Client: A tryptophan on a helix stands out at this site on pantetheine-phosphate adenylyltransferase from Holdemania massiliensis. The target sequence is: MKVVIPDAFDPLTWMHMDLIHRTVQIAEEVVLLVMENSALSDWFTIDQRIQIIRDNFPQCNTLQIQSGTGLIVDCVKAMNISVIIRPLTERNCLQSELKQASVNAVLEDQIETLFLPIRPEYAFIDSEAAKQVALFDGELSYFVPPSVLLPLKHKAESLKYLIRRETG

The starting nanobody, numbered sequentially along its chain, is: EVQLVESGGGLVQAGGSLRLSCVASGINKDKTFMAWYRQPPGNERDWVATIFYDLTFYADSVKGRFTVSRDNAKNTLYLQMNSLEPEDTATYYCWDFKNAIWGQGTLVTVSS

The predicted pose of the binder on its target:
């Protein structure tokens, strides 16, 4: 079975690490589809995000990484993949995830969405939480793998400098 | 209740070796996601090494000298520390990501 995990990975977190690790145990091929949504809101470039992922899975032949823009279903169809893997967490509403999966199925009726429940220890770990912890100089190692630590700190410092200029 | 107990610290000469142990007890003994941190005297706690399933990660300052491993049968996380330097002097703590708990620490002193 060949599956795709679409996400911004901006940045990669331990929740993503767990999702990827579990998915490669159940699928023969896993494509991480790194989505570019908005250059204004994204903290890291597509190339930075891809490199961070590669650094954390250096010897995983099951895993491929591609980037995409626009509708997820169009990217997934272009790769000849019919299965999307999505995490299910306490924080993301099941209703919202089911609505998105239904929209995708209406757009491409051959595409199925499978949900992996996120384990409780990762429930509070997502990219937005990691960004907030970075902006408040919190301990990042609980949220992100080590290759993300310095880049995330540096980006947060750069943004705090801009905020101080705006308010100062 | 999960508890972590570190041991194996002590005084060692520069260039020497030590092996630290972190023994977990309690209901949830899963050791798939754990880390070692250290707190040098008068400084903040620094990340040292992480084990995530069969993946291991190391701070640049210890890469090639330290090795993290685990023995699931003994519910024990290990840190093998080789080629110790005076800068490695710290209290070493293990961290269990699953239960969000710290051990009480074990002191390592590296003399020149």
């Amino acid at each position: 079975m060949k599956v795709v995990i679409p996400d911004a990975f901006d940045p990669l977190t331990w929740m993503h690490m767990d999702l990827i690790h579990r998915t490669v145990q159940i699928a023969e091929e896993v494509v991480l589809l790194v989505m570019e949504n908005s250059a204004l809101s994204d903290w890291f470039t597509i190339d930075q995000r891809i490199q961070i992922i590669r650094d954390n899975f250096p010897q995983c032949n099951t895993l491929q990484i591609q980037s995409g823009t626009g509708l997820i279903v169009d990217c997934v169809k272009a790769m000849n993949i019919s299965v999307i893997i999505r995490p299910l967490t306490e924080r993301n509403c099941l209703q919202s995830e089911l609505k998105q999966a239904s929209v995708n199925a209406v757009l491409e009726d051959q595409i199925e969405t499978l949900f992996l429940p996120i384990r409780p220890e990762y429930a509070f770990i997502d990219s937005e939480a990691a960004k907030q912890v970075a902006l408040f100089d919190g301990e990042l190692s609980y949220f992100v793998p080590p290759s993300v630590l310095l880049p995330l700190k540096h980006k947060a410092e750069s943004l705090k400098y801009l905020i101080r200029r705006e308010t100062g | 209740e999960v508890q972590l107990v570190e041991s194996g610290g002590g005084l060692v000469q520069a260039g020497g070796s030590l092996r630290l142990s972190c023994v977990a007890s309690g209901i949830n003994k899963d050791k798939t996601f754990m880390a070692w941190y250290r707190q040098p005297p008068g400084n903040e706690r620094d990340w040292v090494a992480t084990i995530f399933y069969d993946l291991t990660f190391y701070a640049d300052s210890v890469k090639g000298r330290f090795t993290v491993s685990r023995d699931n049968a003994k519910n024990t996380l290990y840190l093998q520390m080789n080629s110790l330097e005076p800068e490695d002097t710290a209290t070493y703590y293990c961290w269990d990501f699953k239960n969000a708990i710290w051990g009480q620490g074990t002191l390592v002193t590296v003399s020149s």

Consultant: That is the target's Trp14, flanked in the starting model by binder Phe33, Thr50, Phe52 and Phe57. All structures and binding effects here are computed estimates, untested by experiment. Each candidate is built on the best design so far, the baseline.

Client: Take Y53L with F97A. In CDR2, Tyr53 hydrogen-bonds to target Asp18 and Arg119 and leans on His21; in CDR3, Phe97 meets target Tyr142. Is this candidate predicted to bind less well?

Consultant: Yes, far less well, with no reliable placement on the target. Losing two rings and a hydroxyl probably matters, but the edits cannot be separated.

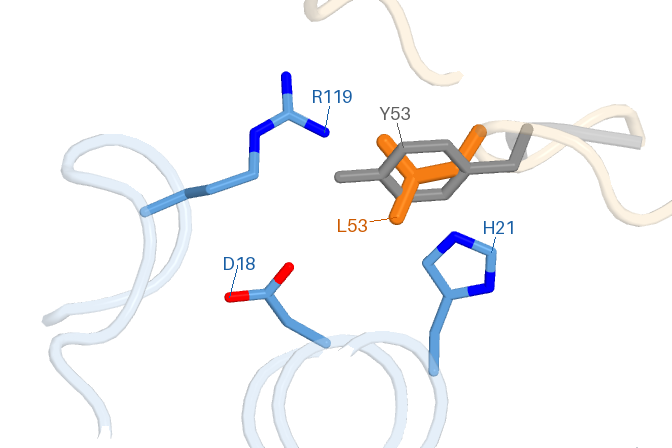
Y53L beside target Asp18, His21 and Arg119, with the old side chain gray, the new one orange and target residues blue. Throughout, dashed lines are the polar contacts of just the one model drawn; the text goes by what most predictions agree on, which may be fewer bonds.

Client: CDR2's Phe52 touches target Trp14, Met17 and Asp18, while Leu55 grazes target Met17, Asn56 and Phe57. Is F52L with L55G predicted to be better, worse or the same?

Consultant: Worse. Leu52 keeps Trp14 and Met17 but loses Asp18, and Gly55 makes no lasting contact. The smaller residues may cover too little surface.

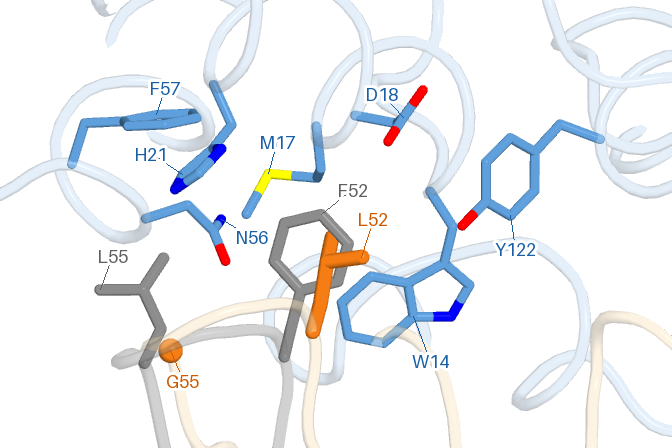
F52L and L55G near target Trp14, Met17, Asp18 and Phe57.

Client: Assume F97Q alone, replacing the ring against target Tyr142. Is binding predicted to drop?

Consultant: No, it's predicted to rise sharply, and this becomes the baseline. Gln97 lies against target Glu121 and Tyr122 and hydrogen-bonds to Glu121's backbone. An amide seems to suit this polar edge, offering bonds that phenylalanine cannot.

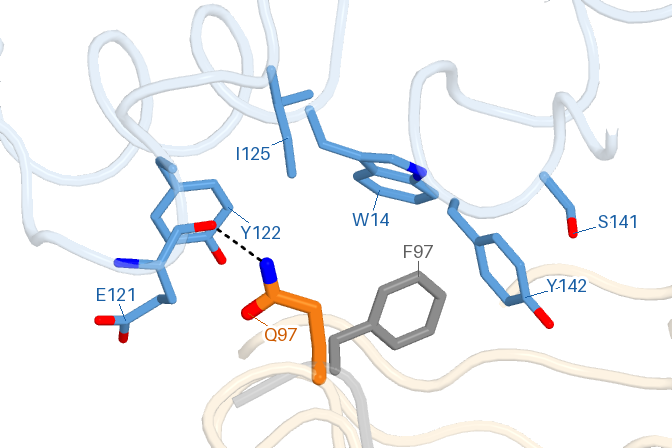
F97Q with target Glu121, Tyr122 and Tyr142.

Client: What's the likely effect of L55Y, where leucine only brushes target Met17, Asn56 and Phe57?

Consultant: Likely a loss in binding. Tyr55 settles against the target's Phe57 alone, so its added bulk apparently finds little to grip.

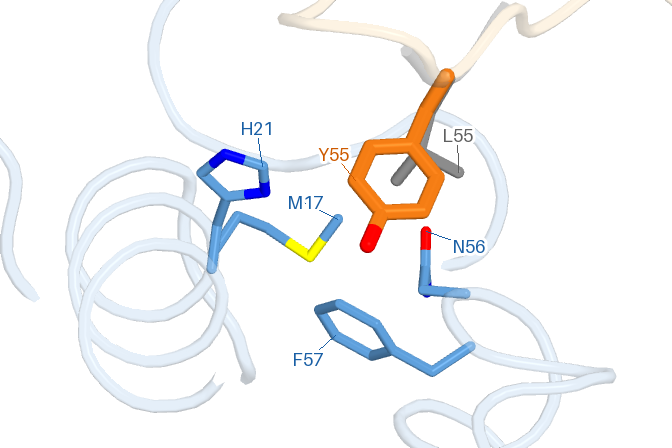
L55Y near target Met17, His21, Asn56 and Phe57.

Client: CDR3's Lys98 rests against target Glu121. Is K98R predicted to bind less well?

Consultant: Yes, far less well. Arg98 forms a salt bridge with Glu121 but sits near the target's positive Arg119, and binder Gln97 loses its hold on Glu121. Repulsion and that disrupted neighbor may outweigh the bridge.

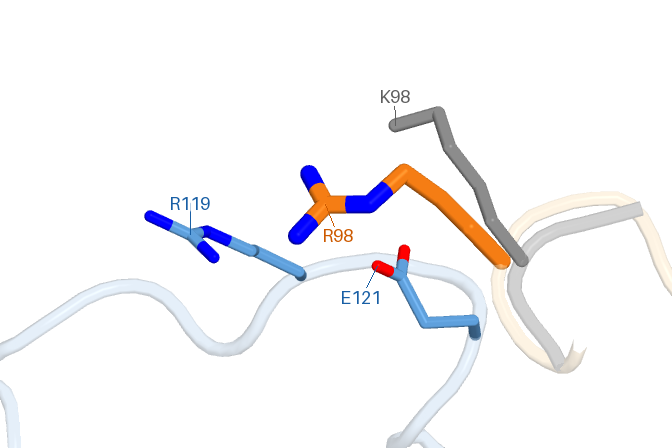
K98R with target Arg119 and Glu121.

Client: Binder Phe52 and Tyr53 together reach target Trp14, Met17, Asp18, His21 and Arg119. Is F52R with Y53R predicted to be better, worse or the same?

Consultant: Far worse, and the model finds no trustworthy arrangement. Two positive charges plausibly fit badly on a partly hydrophobic patch bordered by Arg119.

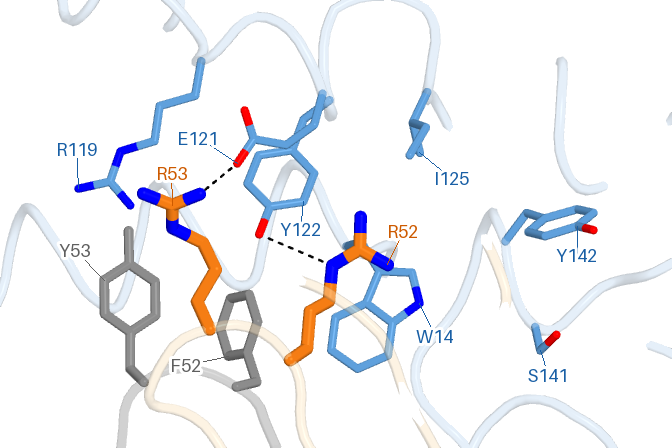
F52R and Y53R, shown with target Trp14, Arg119, Glu121 and Tyr122.

Client: Assume Y53N alone, replacing the tyrosine that bonds to target Asp18 and Arg119 and touches His21. Is binding predicted to drop?

Consultant: Yes, predicted to drop steeply, again without a dependable binding position. Asparagine can hydrogen-bond, but probably lacks the reach and flat surface needed here.

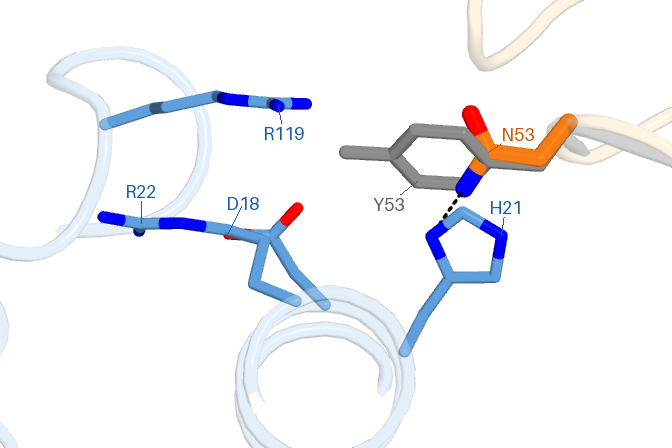
Y53N near target Asp18, His21 and Arg119.

Client: In CDR1, Phe33 lies against target Trp14 and Tyr122. What's the likely effect of F33N?

Consultant: Likely a gain in binding, so it joins the baseline. Asn33 keeps only Trp14, but binder Phe52 gains target His21. Binder Trp95 now reaches Trp14 and hydrogen-bonds to target Ser141, a bond that framework Tyr37 gives up. The smaller residue may let its neighbors settle closer.

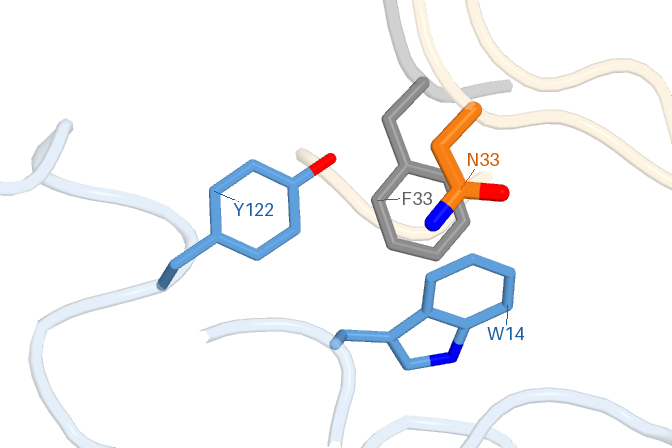
F33N with target Trp14 and Tyr122.

Client: CDR1's Thr32 skims target Arg119 and Glu121, and CDR3's Asp96 skims target Tyr142. Is T32S with D96N predicted to bind less well?

Consultant: Yes, far less well. Ser32 meets Glu121, while Asn96 has no stable partner. Despite some gains elsewhere, binder Trp95 loses Trp14 and its Ser141 bond, and Gln97 its backbone bond. CDR3 may shift, though either edit could be responsible.

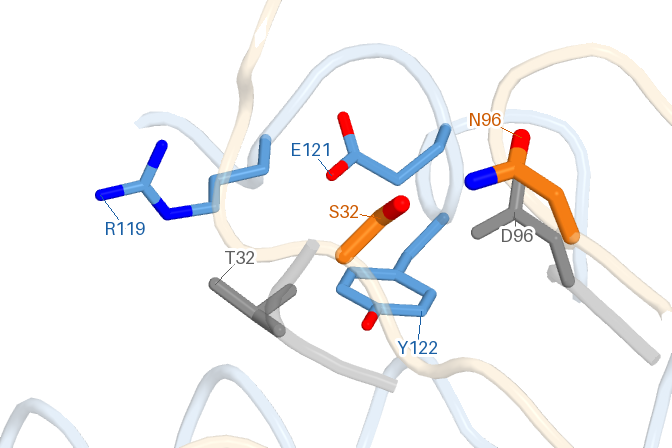
T32S and D96N near target Arg119, Glu121 and Tyr122.

Client: CDR2's Thr56 has no regular target contact. Is T56I predicted to be better, worse or the same?

Consultant: About the same, so the baseline stands. Ile56 also stays clear of the target, which presumably explains the indifference.

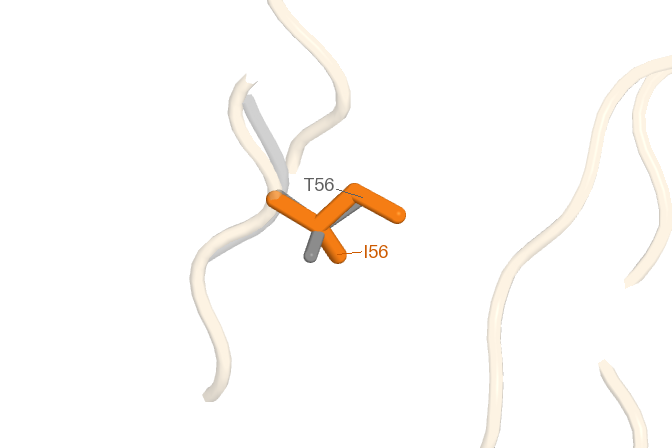
T56I, with no target residue close enough to draw.

Client: Assume D96V, replacing the aspartate that grazes target Tyr142. Is binding predicted to drop?

Consultant: Yes, predicted to drop. Val96 makes no lasting contact. Binder Gln97 gains packing but loses its backbone bond, and Trp95 again lets go of target Trp14 and the Ser141 bond. Asp96 may hold the loop in shape.

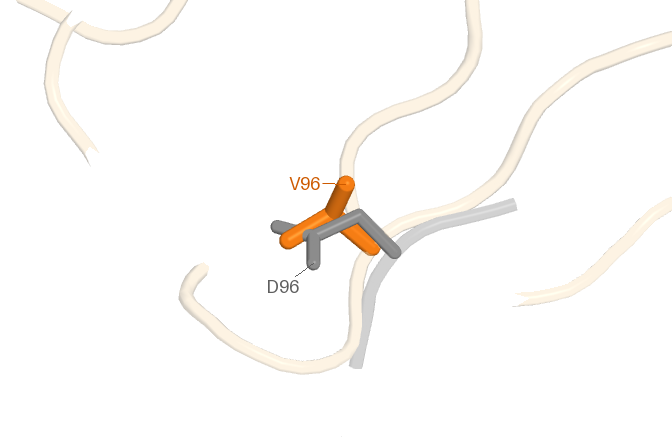
D96V, with no target residue within drawing range.

Client: CDR1's Lys31 stays off the target, and Leu55 now touches the target's Phe57. What's the likely effect of K31S with L55W?

Consultant: Likely a gain, and both edits enter the baseline. Ser31 also stays clear, while Trp55 spreads across target Met17, Ile20, His21, Val24 and Phe57. Binder Thr32 adds a hydrogen bond to target Tyr122. The broad indole plausibly covers a hydrophobic patch that tyrosine misses, but neither edit is assessed alone.

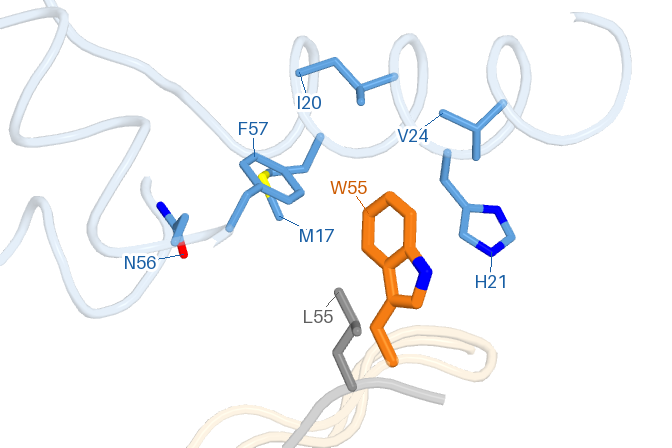
L55W with target Met17, Ile20, His21, Val24 and Phe57.

Client: On this baseline, Asp96 still just brushes target Tyr142. Is D96V predicted to bind less well here?

Consultant: Yes, far less well. Val96 again finds no partner. New hydrogen bonds appear elsewhere, but binder Trp95 loses target Trp14, Trp55 loses Val24, and Thr32 loses its Tyr122 bond. That again suggests an indirect, structural role for aspartate.

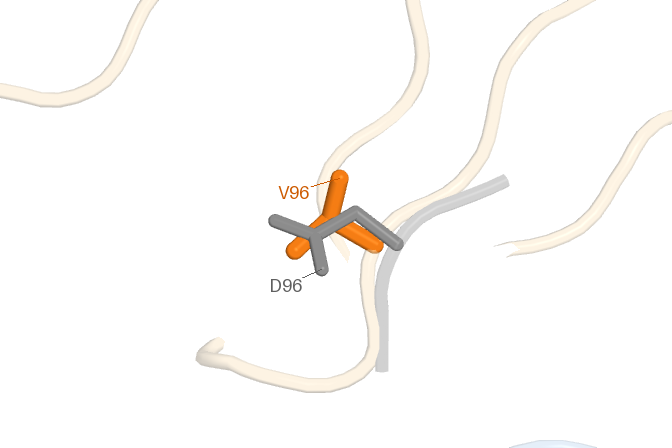
D96V, with no target residue near enough to show.

Client: CDR2's Thr50 only grazes target Trp14 and Pro146. Is T50L predicted to be better, worse or the same?

Consultant: About the same, and it isn't kept. Leu50 sits more firmly against both, but binder Trp55 and Phe57 lose target Met17, perhaps cancelling the benefit.

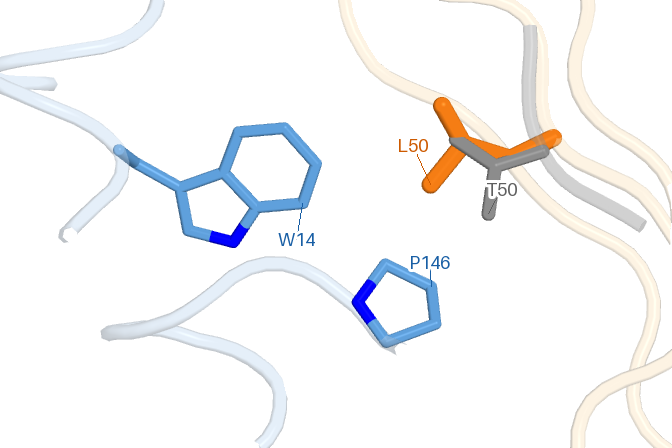
T50L with target Trp14 and Pro146.

Client: Binder Phe52 now contacts target Trp14, Met17, His21 and Tyr122, and the binder's Phe57 contacts target Met17 and Asn56. Assume F52S with F57Y. Is binding predicted to drop?

Consultant: Yes, predicted to drop a long way. Tyr57 hydrogen-bonds to Asn56's backbone and touches target Pro58, but Ser52 only skims Trp14 and Met17, and binder Trp55 loses Met17 and Ile20. A gap left by the central ring is a plausible cause, though the edits come together.

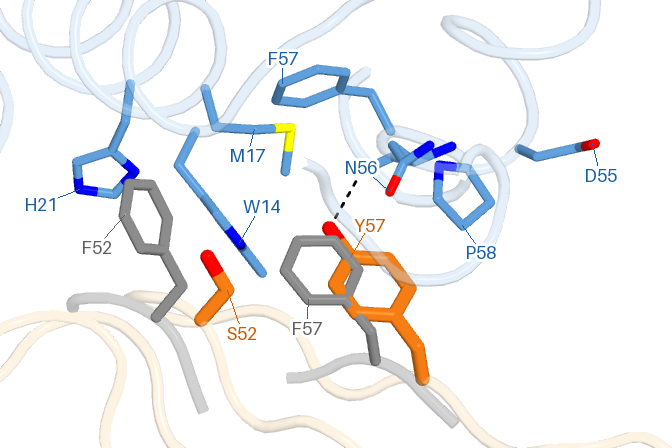
F52S and F57Y near target Trp14, Met17, His21, Asn56 and Pro58.

Client: Which design comes out best overall?

Consultant: The one carrying K31S, F33N, L55W and F97Q, predicted to bind far better than the start, with a confidently modeled interface: EVQLVESGGGLVQAGGSLRLSCVASGINKDSTNMAWYRQPPGNERDWVATIFYDWTFYADSVKGRFTVSRDNAKNTLYLQMNSLEPEDTATYYCWDQKNAIWGQGTLVTVSS

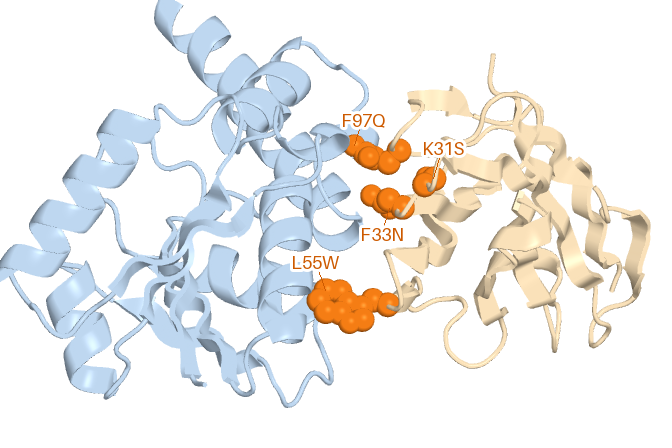
The final complex, with the target pale blue, the binder pale orange and side chains that differ from the start as orange spheres.

Client: What does this target want from a binder?

Consultant: The predictions favor an aromatic CDR2: Phe52 over target Trp14 and Met17, Tyr53 bonding to Asp18 beside His21, and Trp55 reaching Ile20 and Val24. In CDR3, they favor Trp95 against target Trp14, Ser141 and Tyr142, with Asp96 apparently supporting it.

Amides do better than phenylalanine at binder positions 33 and 97. Asn33 adjoins target Trp14, while Gln97 ends up between target Tyr122 and Tyr142, now bonding to the latter's backbone. Lysine is preferred to arginine at 98, though it too ends up near target Arg119, so charge alone cannot explain that choice.

The edits at binder positions 50 and 56 make little predicted difference. The models argue against shrinking the rings at 52 and 53, putting arginines there, using tyrosine at 55, or replacing Asp96 merely because it scarcely meets the target.